The target is an RNase H type-1 domain-containing protein from bacteria: MNYQEIIINTDGGARGNPGPAAVGIVISGKKEDSDYLFEHSETIGDQTNNTAEYKAVIIALQLIGKKDLTTETLTFILDSELIVRQILGKYRVKETHLQSLVKEVHLLIKELKDKNLLKAINFRHVRRHENKRADQLVNQALDSLK

The starting design is a 78-residue minibinder: MLSELYSDEELERLFAAQGEEAQRLYREFREAFGDDPEAQEVLLGFAFRADNAAEASEEERAERVRELRRTLERFRRR

Predicted complex (target, then binder):
Amino acid sequence: MNYQEIIINTDGGARGNPGPAAVGIVISGKKEDSDYLFEHSETIGDQTNNTAEYKAVIIALQLIGKKDLTTETLTFILDSELIVRQILGKYRVKETHLQSLVKEVHLLIKELKDKNLLKAINFRHVRRHENKRADQLVNQALDSLK
Amino acid sequence: MLSELYSDEELERLFAAQGEEAQRLYREFREAFGDDPEAQEVLLGFAFRADNAAEASEEERAERVRELRRTLERFRRR
């Protein structure tokens, strides 16, 4: 399958910092006469908010690989400017755990490019109200723990 | 982390593709600060953006190079 652009909205959050955490992921794309939409959520144990945000990106990249989705451009949309700038190398990542997560993001991206599943990747941040469905998926996963 | 993602040959190619000044700055960074973890993080960020971002405009590329130059100057003043 070949898309011009696949958009991935991610959110990760915890109830407590740290606390029970989850990720919400929306993968969407358009081609010719069809639209692609896939939603995913899962709990990820006790994490900080920042770790949950990173794990959402990591799991989304893994899903692209598992589903063998092919696109010219992969665009990530997050409501965290910090995470976006850290992934792009525009902010220093001082915490060792987060350094490991950034490395994993970069390794997964290189793996997807080596497989010719994408040519370019963009990361953008938006305000929380512009990322509502991913946020809803996080809350749905966390609510299931009750 | 830098060597796990990019070979020396790949890094040379990526920086050279951003222009002669970028290539020169890369070589200066590696020669002076090659074993410094913070410098490796700077080089990785530049390489990642050069390798993965959508096609950059001339102005965007020039700004990346200016940022790299300013960063090298900061390292030399440490």

The site spans the target's helical residues 86–88 and 99–113, the loop from G89 to V93, and a strand around I121. The binder covers it mainly with its N-terminal loop and third helix. All structures and binding changes here are predictions from a computational model, not measurements. Each design is compared with the template, the best design up to that point.

What happens with E10T and L44E together? The binder's E10 forms a salt bridge with the target's K110, while L44, in the third helix, grazes the target's H106. The pair is predicted to be deleterious. The model cannot place this binder confidently, so its contacts are unknown. Losing the salt bridge or putting a charge at a hydrophobic position could each be responsible.

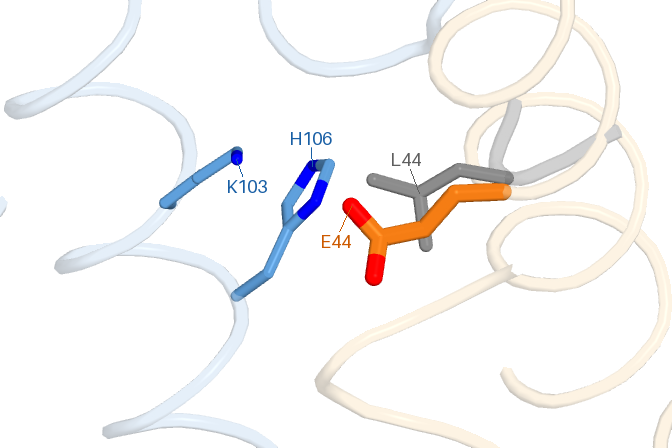
L44E beside target K103 and H106, with the old side chain gray, the new one orange and the target's residues blue. Each close-up shows one of several predicted models, with close polar atoms joined by dashes; the description keeps to bonds found in a majority of the models.

How does E41W fare, where the third helix's glutamate hydrogen-bonds to the backbone of the target's V93? The modelled interaction gets stronger. Tryptophan packs against the target's R92, V93, Q99 and V102, and its broad ring probably buries more surface than a flexible glutamate can. E41W enters the template.

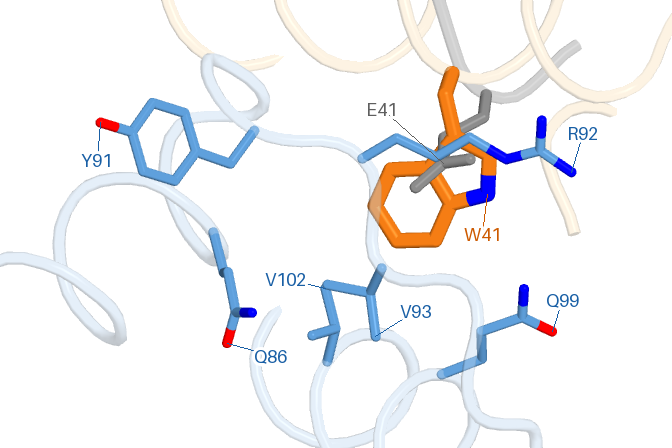
E41W among target Y91, R92, V93, Q99 and V102.

What about N52W, at the end of that helix? The asparagine hydrogen-bonds to the target's K113, packs against I121 and makes a backbone-to-backbone hydrogen bond with it. This design ranks worse. Tryptophan touches the target's I109, K113 and residues 118–121, but both hydrogen bonds disappear, as does the one from the binder's D51 backbone to K113. Extra packing apparently cannot replace these precisely aligned polar contacts.

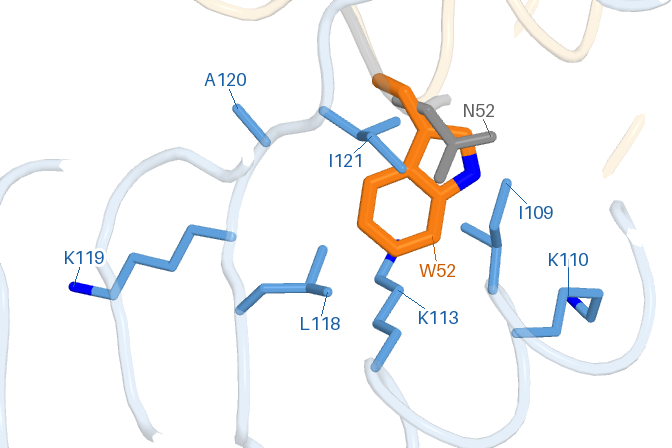
N52W near target I109, K113 and residues 118–121.

What does L5S do in the N-terminal loop? Leucine rests on the target's H106 and L107, and its backbone hydrogen-bonds to K110. The result is a predicted loss. Serine keeps the backbone bond but gives up the packing, and the binder's M1 loses contact with the target's K103. The leucine's nonpolar bulk probably helps seat this loop.

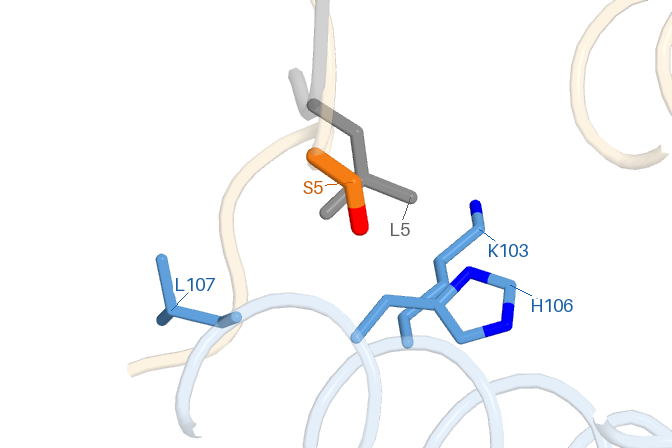
L5S beside target K103, H106 and L107.

How does F48I compare, given that the phenylalanine lies against the target's I87, L88, H106 and I109? The substitution is predicted to be neutral. Isoleucine reaches only L88 and H106 of those four, and a few contacts elsewhere lapse. A smaller hydrophobic side chain seems adequate here, though the contacts alone would suggest a cost. The template keeps F48.

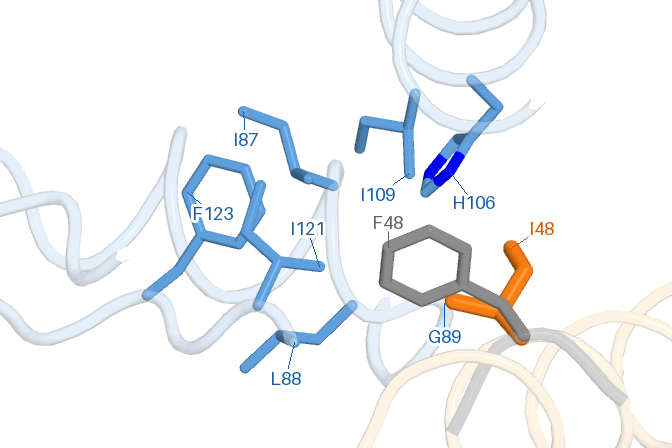
F48I facing target I87, L88, H106 and I109.

What follows from L5E with E38K? The binder's L5 sits on the target's H106 and L107, and E38 packs against the target's R92 and forms a salt bridge with it. The pair is computed to be strongly unfavorable, and no reliable binding arrangement emerges. A charge on a nonpolar patch and a lysine facing an arginine are both plausible causes.

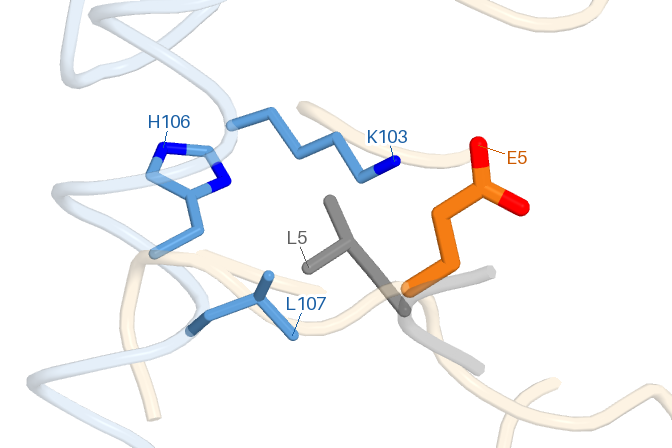
L5E, overlaid on the template's pose, near target K103, H106 and L107.

How do F29M and D51E fare together? F29, in the second helix, has no lasting target contact, while D51 engages the target's K113 through a salt bridge and a backbone hydrogen bond. The design ranks better. M29 also makes no lasting contact, but E51 keeps the backbone bond and moves its salt bridge to the target's K110, which the binder's Y6 now touches too. Glutamate's longer reach may help, although an indirect effect of M29 cannot be excluded. Both substitutions are carried forward.

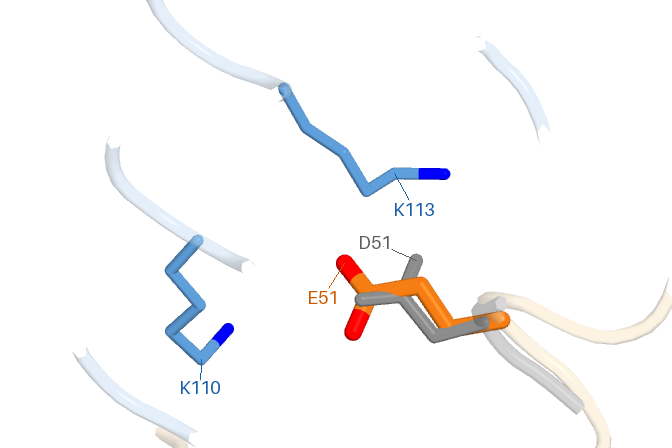
D51E with target K110 and K113.

What comes of E4Q with P37W? The binder's E4 packs against the target's K103 and pairs with its charge, while P37, in the third helix, only brushes the target's R92. The modelled interaction gets weaker. Q4 makes a hydrogen bond in place of the salt bridge, and W37 lies on the target's V93 and Q99, while the binder's W41 loses R92. The missing charge or crowding between the tryptophans might be the cost.

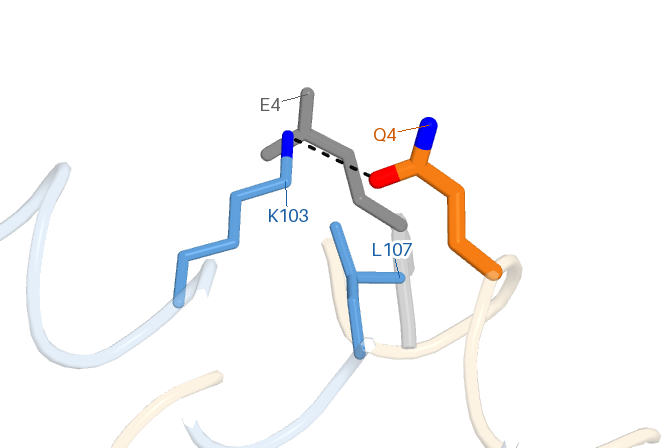
E4Q beside target K103 and L107.

And P37Y alone, replacing that same proline at the fringe of the target's R92? It is computed to be unfavorable. Tyrosine hydrogen-bonds to the target's V93 backbone and Q99 and packs against Q99, but the binder's Y6 loses the target's K110, and E51 loses its backbone bond to K113. A large ring here may shift the whole binder, or proline may suit the local backbone better.

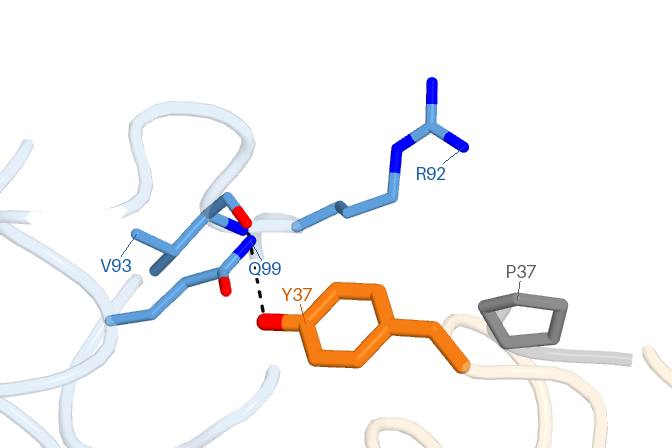
P37Y near target R92, V93 and Q99.

What is the effect of A53L, in the loop after the third helix? Alanine makes only glancing contact with the target's A120, I121 and N122. The substitution is predicted to be beneficial. Leucine packs against the target's L88, probably covering hydrophobic surface that alanine cannot reach. The template takes on A53L.

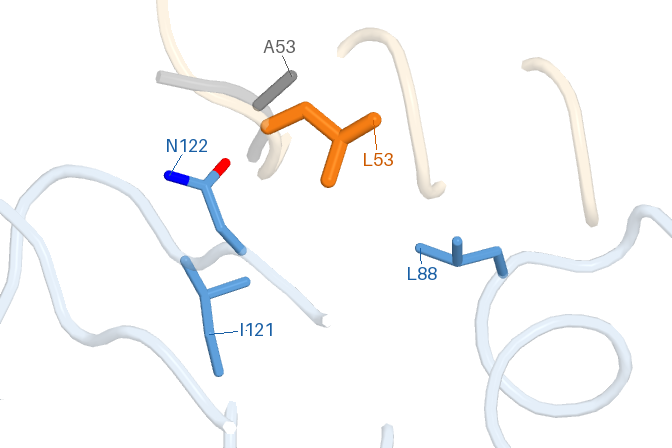
A53L with target L88, I121 and N122.

Where do L5M and N52G lead? L5 packs on the target's H106 and L107 and makes a backbone bond to K110, while N52 hydrogen-bonds to the target's K113 and the I121 backbone. This design ranks far worse. Methionine keeps the packing but loses the K110 bond, and glycine keeps only the bond to I121. Glycine's flexibility may also loosen the helix end, but the two substitutions' shares cannot be separated.

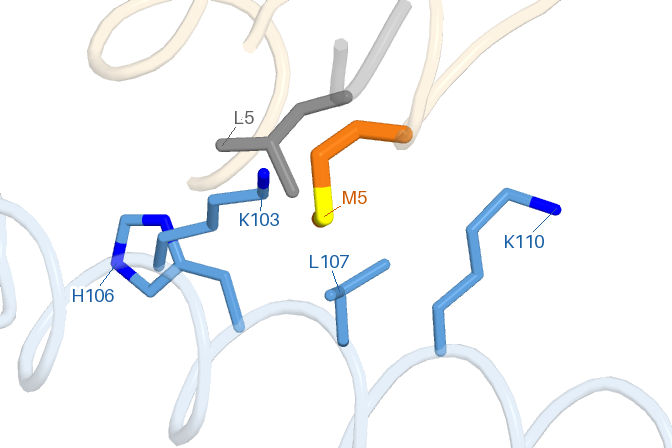
L5M beside target H106, L107 and K110.

What if W41E is combined with L53F? The binder's W41 now packs against the target's G89, Y91, R92 and V93 and hydrogen-bonds to the Y91 backbone, while L53 touches the target's L88. The predicted loss is large. E41 merely skims V93, and F53 contacts L88 and N122. Given the earlier predicted gain from tryptophan, its removal is a likely contributor.

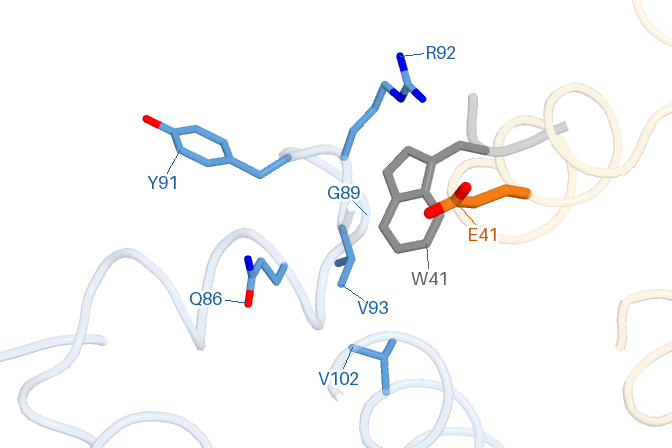
W41E among target G89, Y91, R92 and V93.

How does E38D compare, now that this glutamate only lightly touches the target's R92? The ranking is essentially unchanged. Aspartate forms a salt bridge with R92, but a charge pair at the interface's edge may gain little over interacting with water. E38 stays.

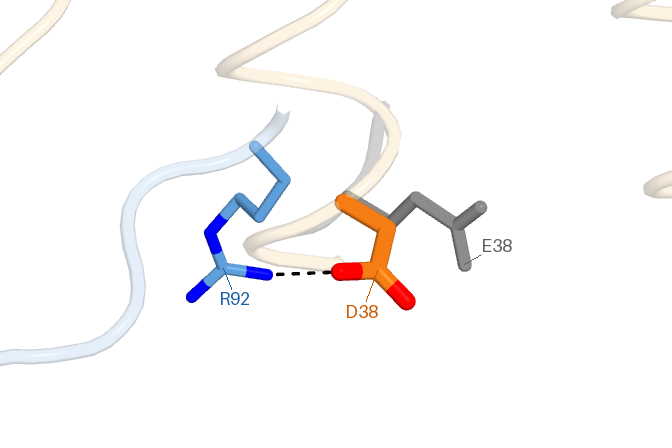
E38D opposite target R92.

What does L44V do, where leucine has only marginal contact with the target's H106? It is predicted to be deleterious. Valine's contact is just as marginal, so direct packing does not explain the result. Elsewhere, the binder's L5 and W41 lose hydrogen bonds to the target, though other contacts appear. Valine is less suited to helices than leucine and may subtly alter the third helix.

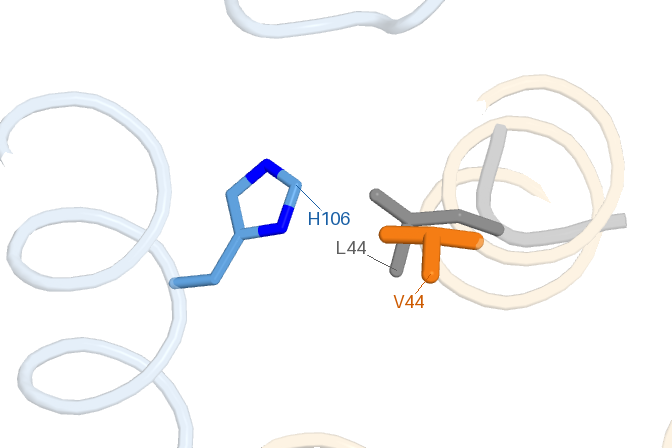
L44V next to target H106.

How does L53F fare by itself, replacing the leucine that rests on the target's L88? The modelled interaction weakens. Phenylalanine touches the target's L88 and I121, but the binder's R49 ends up close to the like-charged target K90. The rigid ring may fit less well than leucine. The predicted loss is smaller than when W41E accompanies it, which again points to the value of W41.

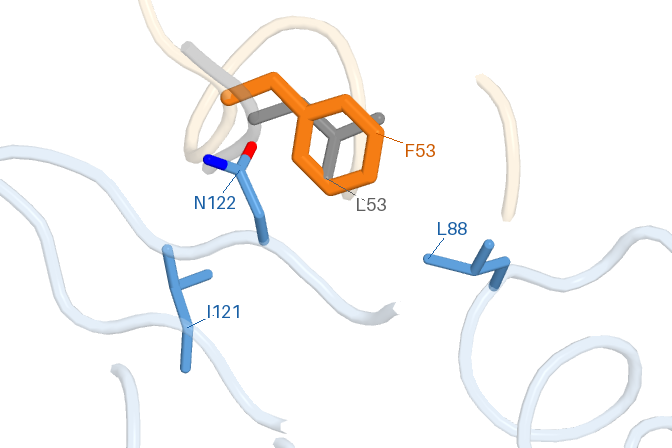
L53F with target L88, I121 and N122.

What about E10S with A54P? E10, in the first helix, has a salt bridge to the target's K110, and the loop residue A54 grazes the target's A120, I121 and N122. The pair is computed to be favorable. S10 makes no steady contact, P54 packs against A120 and N122, and the binder's L53 leaves L88. Proline may stiffen the loop against the strand, while E51 still supplies K110 with a charge partner, but neither substitution is tested alone. Both join the template.

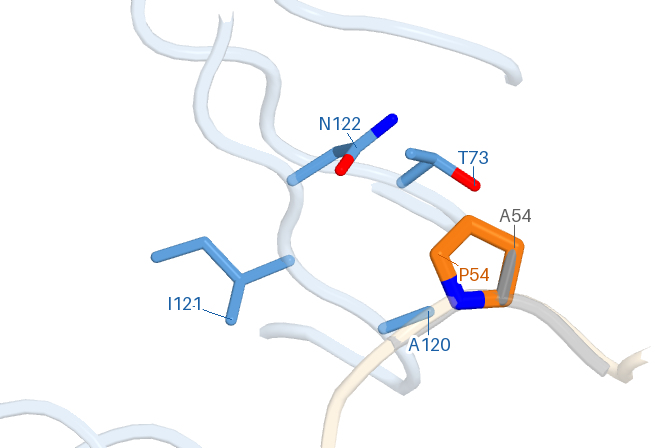
A54P near target T73, A120, I121 and N122.

What happens when L44V is paired with F48L? L44 just reaches the target's H106, and F48 packs against the target's L88, H106 and I109. The modelled interaction gets much weaker. V44 has no steady contact, L48 retains only H106, and the binder's M1 and E4 lose packing on the target's V102 and K103. Since L44V was already unfavorable and isoleucine was tolerated at 48, shrinking both neighbors together may be the problem.

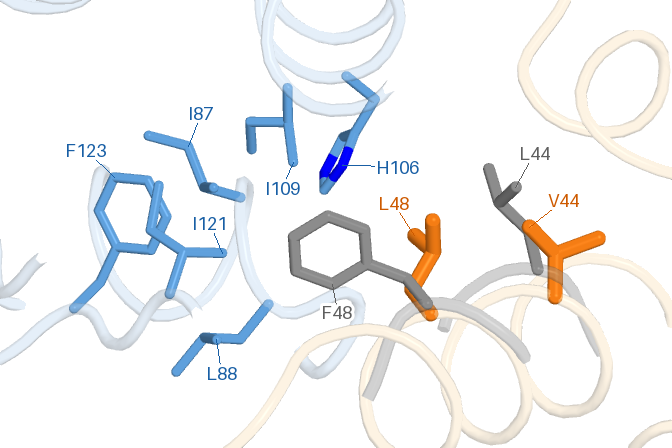
F48L and L44V facing target L88, H106, I109 and I121.

The best design overall carries E10S, F29M, E41W, D51E, A53L and A54P. It ranks far better than the start, and its interface is predicted with confidence: MLSELYSDESLERLFAAQGEEAQRLYREMREAFGDDPEAQWVLLGFAFRAENLPEASEEERAERVRELRRTLERFRRR

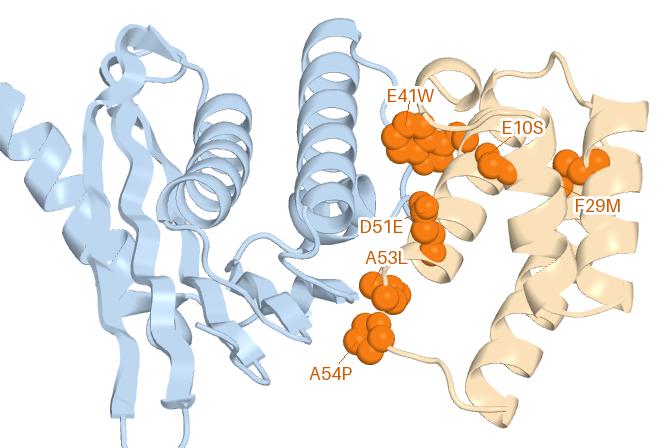
The final complex, with the target pale blue, the binder pale orange and side chains that differ from the start shown as orange spheres.

The predictions favor nonpolar cover at several points on this target. The binder's position 41 wants tryptophan against the target's R92 and V93, and position 5 wants leucine on H106 and L107. Position 48 suits phenylalanine or isoleucine over the target's L88 and H106, with leucine kept at 44. In the following loop, leucine at 53 is preferred to alanine or phenylalanine, and proline at 54, introduced with E10S, lies on the target's A120 and N122.

Polar contacts frame this packing. The best model pairs the binder's E4 with the target's K103 and E51 with K110, and uses N52 to hydrogen-bond to K113 and the I121 backbone. Either acidic residue serves at 38, opposite the target's R92. The predictions argue against large rings at 37 or 52, serine at 5 and valine at 44. Less certainly, because they appear only in pairs, they also discourage glycine at 52, glutamate at 5 or 44, and lysine at 38. Added contacts do not guarantee a predicted gain, especially when existing hydrogen bonds are lost.